Biochemist: The target is an effector-associated domain-containing protein from unclassified Moorena: MNLSGQQRKQLQEALIKAFPDKSSLEQMLSFELNKNLNAISGGANLKEVVFELIKIAEAENWIKDLIYGARELGGRRYGLKQLIRQECNDL

The starting nanobody is: DVQLVESGGGLVQAGGSLRLSCAASGFTSSDTKYYWGRQAPGKGREWVSGIRAEDGLTAYASSVKGRFTISRDNAKNTLYLQMNNLKPEDTALYYCVKRIIIRPPGTNDFIVYEYWGQGTQVTVSS

The predicted pose of the binder on its target:
Amino acid sequence: MNLSGQQRKQLQEALIKAFPDKSSLEQMLSFELNKNLNAISGGANLKEVVFELIKIAEAENWIKDLIYGARELGGRRYGLKQLIRQECNDL
Amino acid sequence: DVQLVESGGGLVQAGGSLRLSCAASGFTSSDTKYYWGRQAPGKGREWVSGIRAEDGLTAYASSVKGRFTISRDNAKNTLYLQMNNLKPEDTALYYCVKRIIIRPPGTNDFIVYEYWGQGTQVTVSS
Repeated sequence: MNLSGQQRKQLQEALIKAFPDKSSLEQMLSFELNKNLNAISGGANLKEVVFELIKIAEAENWIKDLIYGARELGGRRYGLKQLIRQECNDL
Repeated sequence: DVQLVESGGGLVQAGGSLRLSCAASGFTSSDTKYYWGRQAPGKGREWVSGIRAEDGLTAYASSVKGRFTISRDNAKNTLYLQMNNLKPEDTALYYCVKRIIIRPPGTNDFIVYEYWGQGTQVTVSS
């Protein structure tokens, strides 16, 4: 599944809102996806970390899992539901 | 079938403690996760805590971390939430959720089954 540039920007913004520090993002990735954030990104700030995370999830073909896991632990209040609905119409 | 029944809610003064239980019967796989959520009056639902069936890994919302502890007794199929140092803003209907993911072989797709309890009321007075 490949995101448009607008979808990618929306996902980045939603992730930062839902997981406003690196620790909360690490928890979501570990708990929902069994992924190690430090092995994925060495970015200096949250924006860089989220950018690199999305890029790797697309390249390794688990972007759908990322969106879903983020919805479960953070997105219920921050607009991730709407993005998931758009991307998962065929679900 | 899968059924979720919460208990242990009630009225408690700020600073107090409560322990919630969720009897969670039915099918469990290695890709099963359990959650506690809550809904305050007039507000949306929010996630509180989670625990993985496979290995017992836990997760907490920042608002409850250090005060709440999720646990599961595999033999009894019962999920617990120990709530300490309760605050008036913890007042909500608390519900448990069981989520099962099925991943058909040979695809990147997955199917999600979610089961929700009716909830148990927690009221924290000042």

Structural biologist: All structures and shifts in binding here come from computation, not experiment.

Biochemist: Numbering sequentially along each chain, what happens with binder edits Gly50 to Arg and Glu114 to Leu?

Structural biologist: The candidate scores far below the start, with no reliable pose. Leucine cannot keep Glu114's hydrogen bond to target Tyr68 or salt bridge to Arg76, and arginine may crowd target Phe31.

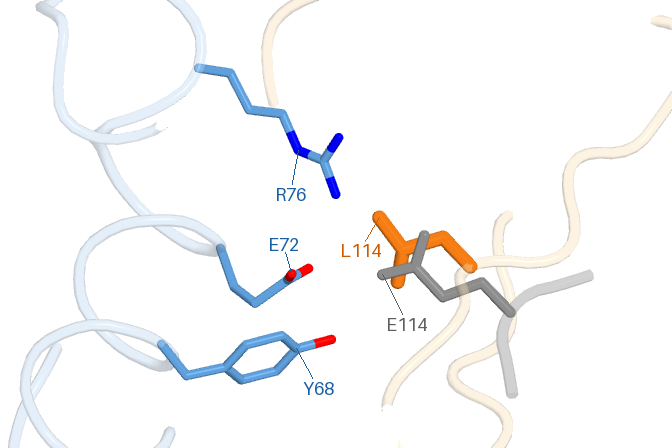
Glu114 to Leu overlaid on the earlier pose, with the old side chain gray, the new orange, and target Tyr68, Glu72 and Arg76 blue. Throughout, dashed lines are the polar contacts of just the one model drawn; a bond that most other predictions lack is treated as absent in the text.

Biochemist: What about Leu57 to Glu with Phe110 to His?

Structural biologist: They are predicted to destabilize the complex. Both new residues form hydrogen bonds, but Phe110's packing against target Asp65 and Tyr68 disappears, which may outweigh them.

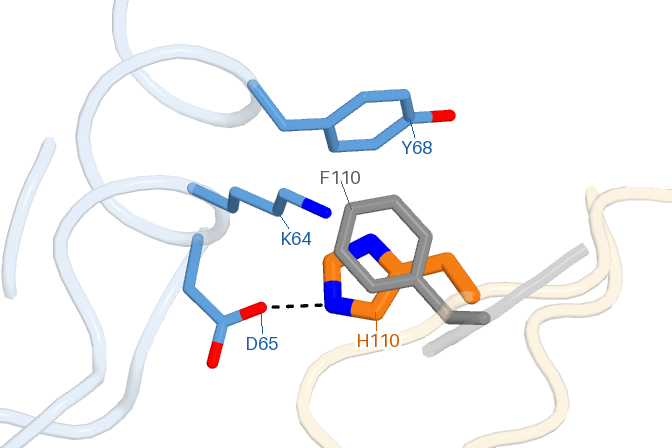
Phe110 to His beside target Lys64, Asp65 and Tyr68.

Biochemist: And Gly50 to Ile with Phe110 to Asn?

Structural biologist: That scores far below the start. No dependable pose emerges, so crowding at binder position 50 and lost aromatic packing at 110 are only possibilities.

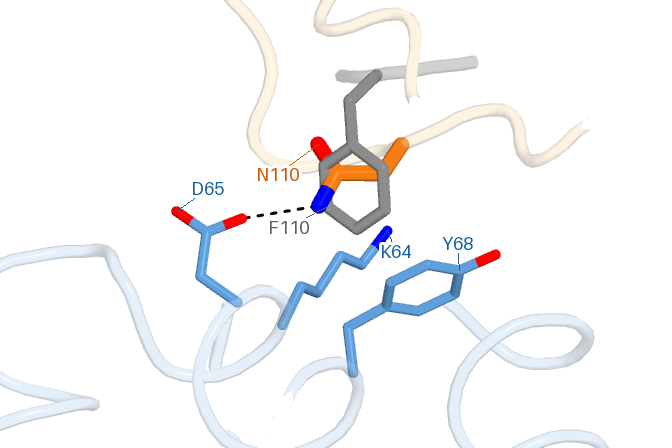
Phe110 to Asn near target Lys64, Asp65 and Tyr68.

Biochemist: How do Tyr35 to Trp and Leu57 to Asn fare?

Structural biologist: They score below the start. Asn57 hydrogen-bonds to target Ser30, but Trp35 rests against target Arg76, abandoning tyrosine's contact with Phe31 and hydrogen bond to Glu32.

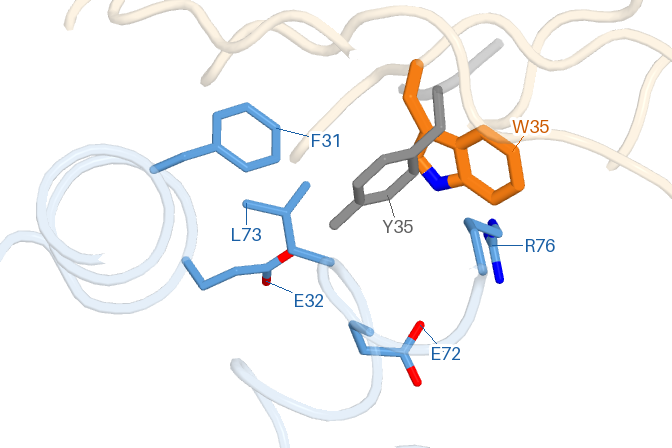
Tyr35 to Trp among target Phe31, Glu32 and Arg76.

Biochemist: Suppose Gly50 to Tyr, Ala59 to Thr and Arg103 to Lys come together?

Structural biologist: Strong destabilization is predicted, and the binder cannot be placed confidently. Every replacement of its Gly50 shares this result, suggesting little room there, though none is tested alone.

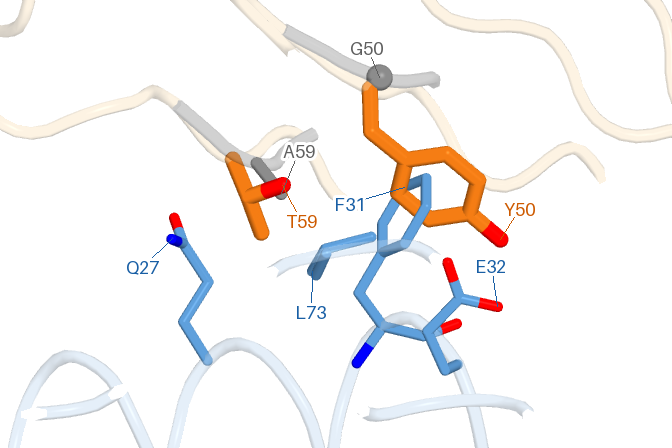
Ala59 to Thr and Gly50 to Tyr overlaid on the earlier pose, near target Gln27, Phe31 and Leu73.

Biochemist: What of Arg52 to Thr plus Ala59 to Leu?

Structural biologist: The pair scores below the start. Leu59 reaches target Leu73 and Arg77, but the shorter Thr52 loses the hydrogen bond to target Ser30's backbone. The binder shifts, and its Tyr35 leaves target Phe31 and Glu32.

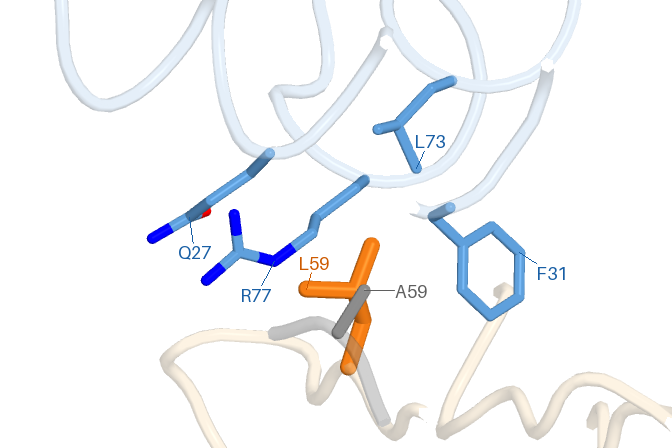
Ala59 to Leu with target Gln27, Phe31, Leu73 and Arg77.

Biochemist: And Tyr35 to Trp alongside Asn108 to Asp?

Structural biologist: This is predicted to destabilize the complex. Asn108 only grazes the target, whereas Asp108 forms a salt bridge with its Lys64. However, Trp35 holds no steady contact, and losing tyrosine's interactions probably costs more.

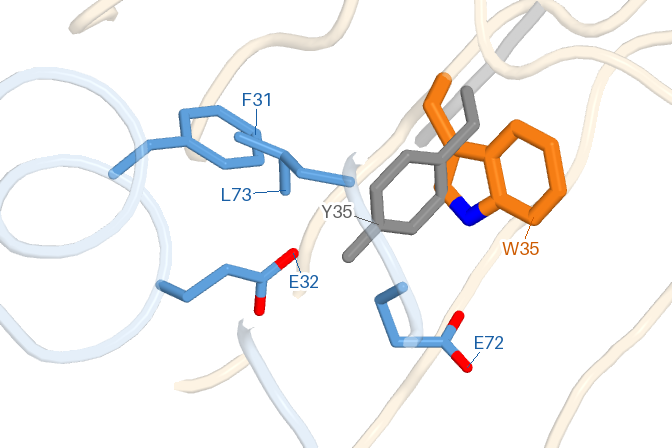
Tyr35 to Trp near target Phe31, Glu32, Glu72 and Leu73.

Biochemist: How about Leu57 to Arg and Asn108 to Ser?

Structural biologist: This candidate scores above the start and becomes the incumbent. Arg57 trades leucine's packing on target Phe31 for hydrogen bonds to Ser30 and Asn34, a polar edge that seems to suit a long donor. Ser108, like asparagine, merely brushes target Asn61, though the edits' effects aren't separated.

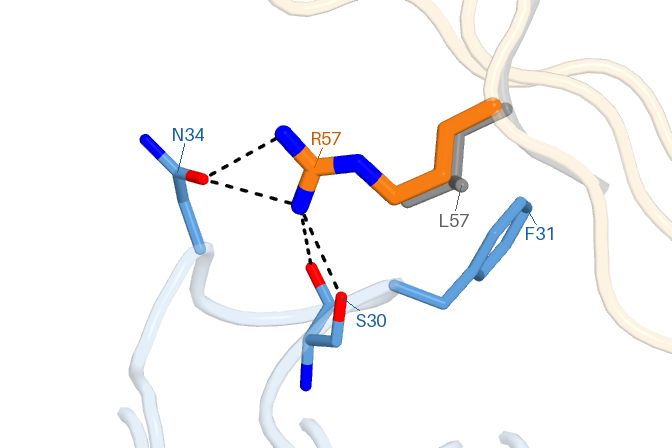
Leu57 to Arg beside target Ser30, Phe31 and Asn34.

Biochemist: On that incumbent, what do Ile101 to Arg and Pro104 to Leu do?

Structural biologist: They are predicted to stabilize the complex, and both carry forward. Ile101 has no steady partner, but arginine pairs with target Asp65 and lies against Tyr68, plausibly using both its charge and length. Binder position 104 stays without lasting contact.

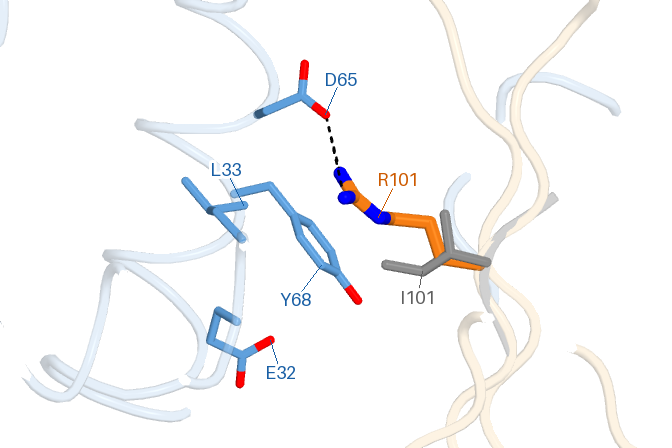
Ile101 to Arg near target Asp65 and Tyr68, with the old binder overlaid on the new pose.

Biochemist: What about Arg52 to Ile, Ala59 to Val and Val97 to Trp?

Structural biologist: Together they score far below the incumbent. Val59 adds contact with target Leu73, while Trp97, like valine, hardly engages. Hydrogen bonds vanish between binder Arg52 and target Phe31's backbone, and between binder Tyr60's backbone and target Gln27. Extra hydrophobic bulk apparently doesn't compensate.

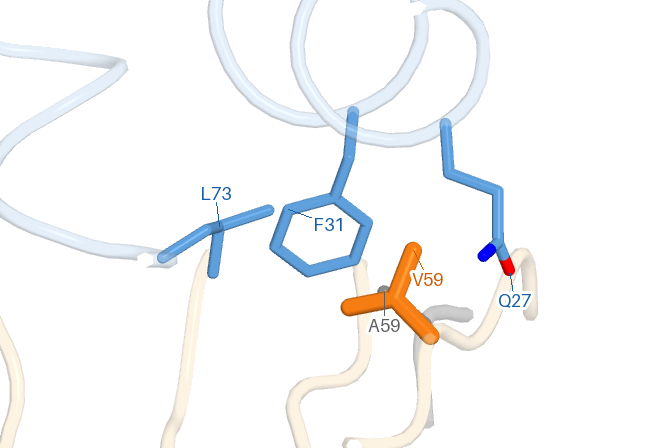
Ala59 to Val among target Gln27, Phe31 and Leu73.

Biochemist: And Arg99 to Lys, Ser108 to Asp and Ile111 to Arg?

Structural biologist: The candidate scores above the incumbent, so all three stay. Lys99 preserves the packing and salt bridge with target Glu72, and binder position 111 remains unengaged. Where serine only skims the target, Asp108 pairs with its Lys64, packs against Asn61 and hydrogen-bonds to Met1's backbone. That could explain the gain, but no edit is isolated.

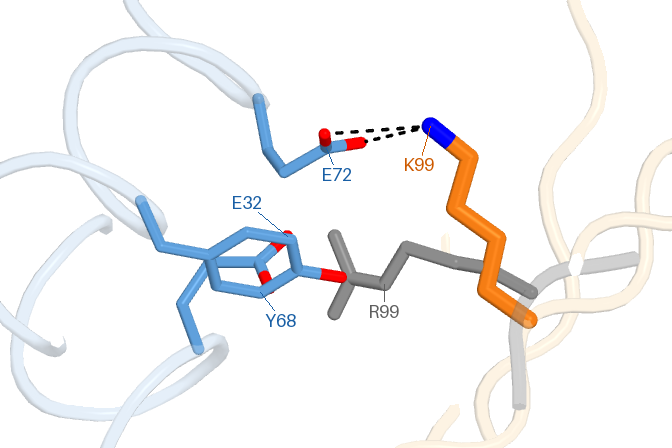
Arg99 to Lys with target Glu32, Tyr68 and Glu72.

Biochemist: What follows from Arg103 to Gly and Val112 to Leu?

Structural biologist: The prediction is a destabilized complex. Leu112 still meets target Tyr68 and adds a backbone hydrogen bond to Glu87, with other new contacts nearby. Glycine, however, gives up the salt bridge to target Asp65 and may loosen the loop.

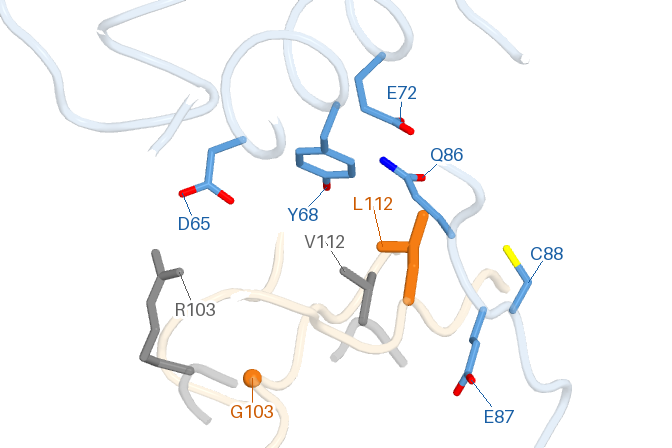
Val112 to Leu and Arg103 to Gly near target Asp65, Tyr68 and Glu87.

Biochemist: How do Thr58 to Arg, Phe110 to Asn and Val112 to Tyr compare?

Structural biologist: They score far below the incumbent. Binder position 58 stays marginal. Asn110 and Tyr112 hydrogen-bond to target Asp65, but phenylalanine's packing is gone, and binder Arg101 loses target Asp65 and Tyr68. Neutral hydrogen bonds seem a poor substitute.

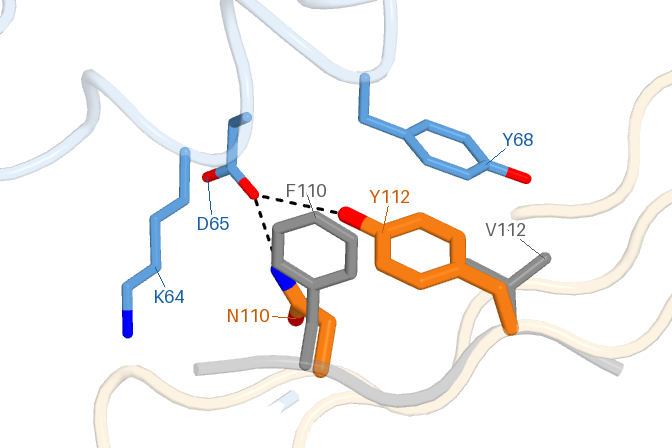
Phe110 to Asn and Val112 to Tyr beside target Lys64, Asp65 and Tyr68.

Biochemist: And Arg52 to Ser with Phe110 to Tyr?

Structural biologist: These are predicted to destabilize the complex greatly. Ser52 loses arginine's hold on target Phe31. Tyr110, although aromatic, scarcely reaches the patch phenylalanine covers, perhaps because its hydroxyl fits poorly. Binder Arg103 also loses target Asp65.

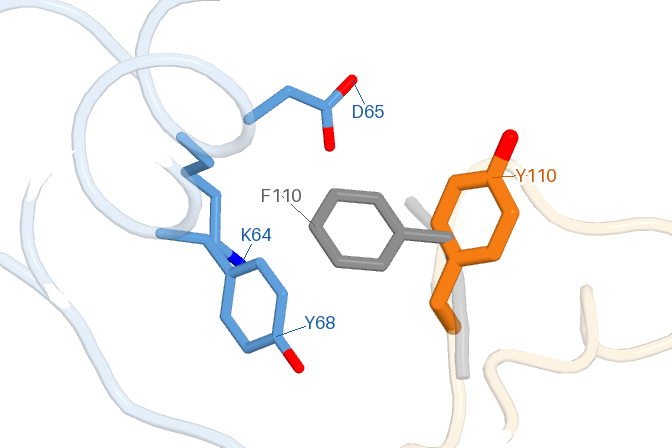
Phe110 to Tyr with target Lys64, Asp65 and Tyr68.

Biochemist: What about Lys99 to Arg with Phe110 to Arg?

Structural biologist: This pair scores far below the incumbent. Arg99 adds contacts with target Glu32 and Tyr68. Arg110 swaps ring packing for a salt bridge to target Asp65, while binder Arg103 loses its own, suggesting competition for one carboxylate.

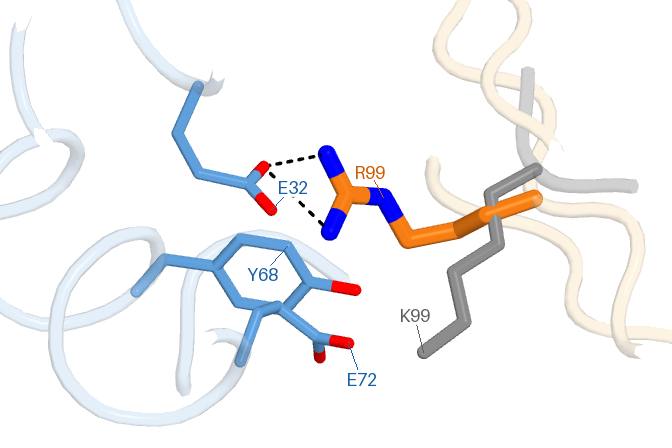
Lys99 to Arg near target Glu32, Tyr68 and Glu72.

Biochemist: And Lys33 to Arg, Tyr35 to Phe and Arg52 to Tyr?

Structural biologist: A large destabilization is predicted. Arg33 gains a salt bridge to target Glu32, but Phe35, lacking the hydroxyl, loses its hydrogen bond there along with its packing. Tyr52 surrenders arginine's bond to target Phe31's backbone.

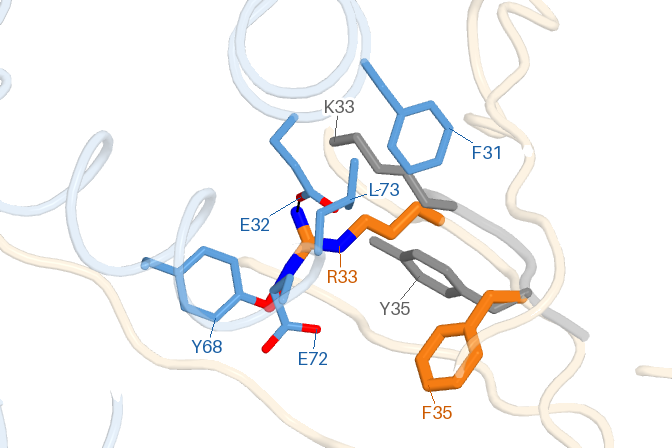
Lys33 to Arg and Tyr35 to Phe among target Phe31, Glu32 and Tyr68.

Biochemist: Which design is best overall?

Structural biologist: The incumbent carrying Leu57 to Arg, Arg99 to Lys, Ile101 to Arg, Pro104 to Leu, Asn108 to Asp and Ile111 to Arg. It scores far above the start, with a confidently modelled interface: DVQLVESGGGLVQAGGSLRLSCAASGFTSSDTKYYWGRQAPGKGREWVSGIRAEDGRTAYASSVKGRFTISRDNAKNTLYLQMNNLKPEDTALYYCVKKIRIRLPGTDDFRVYEYWGQGTQVTVSS

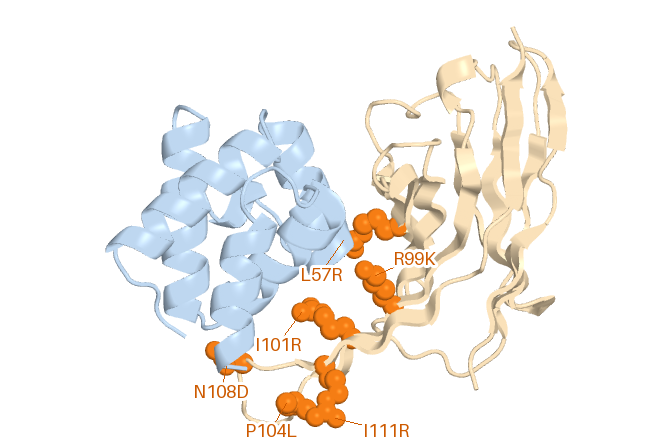
The final complex, with the target pale blue, the binder pale orange and changed side chains as orange spheres.

Biochemist: So what does this target want from a binder?

Structural biologist: The predictions favor packing against its Phe31 and Tyr68, surrounded by matched polar contacts. Around Phe31, that means binder Lys33 and Tyr35 engaging target Glu32, long hydrogen-bond donors in binder Arg52 and Arg57, and small residues at binder positions 50 and 59. Around Tyr68, it means hydrophobic binder Phe110 and Val112 amid complementary charges: Lys99 for target Glu72, Arg101 and Arg103 for target Asp65, and Asp108 and Asp109 for target Lys64.

Because the edits come in groups, each preference is an inference. Still, the predictions disfavor enlarging binder Gly50 or Ala59 and replacing its Tyr35, Arg52 or Phe110, even when new contacts appear in exchange.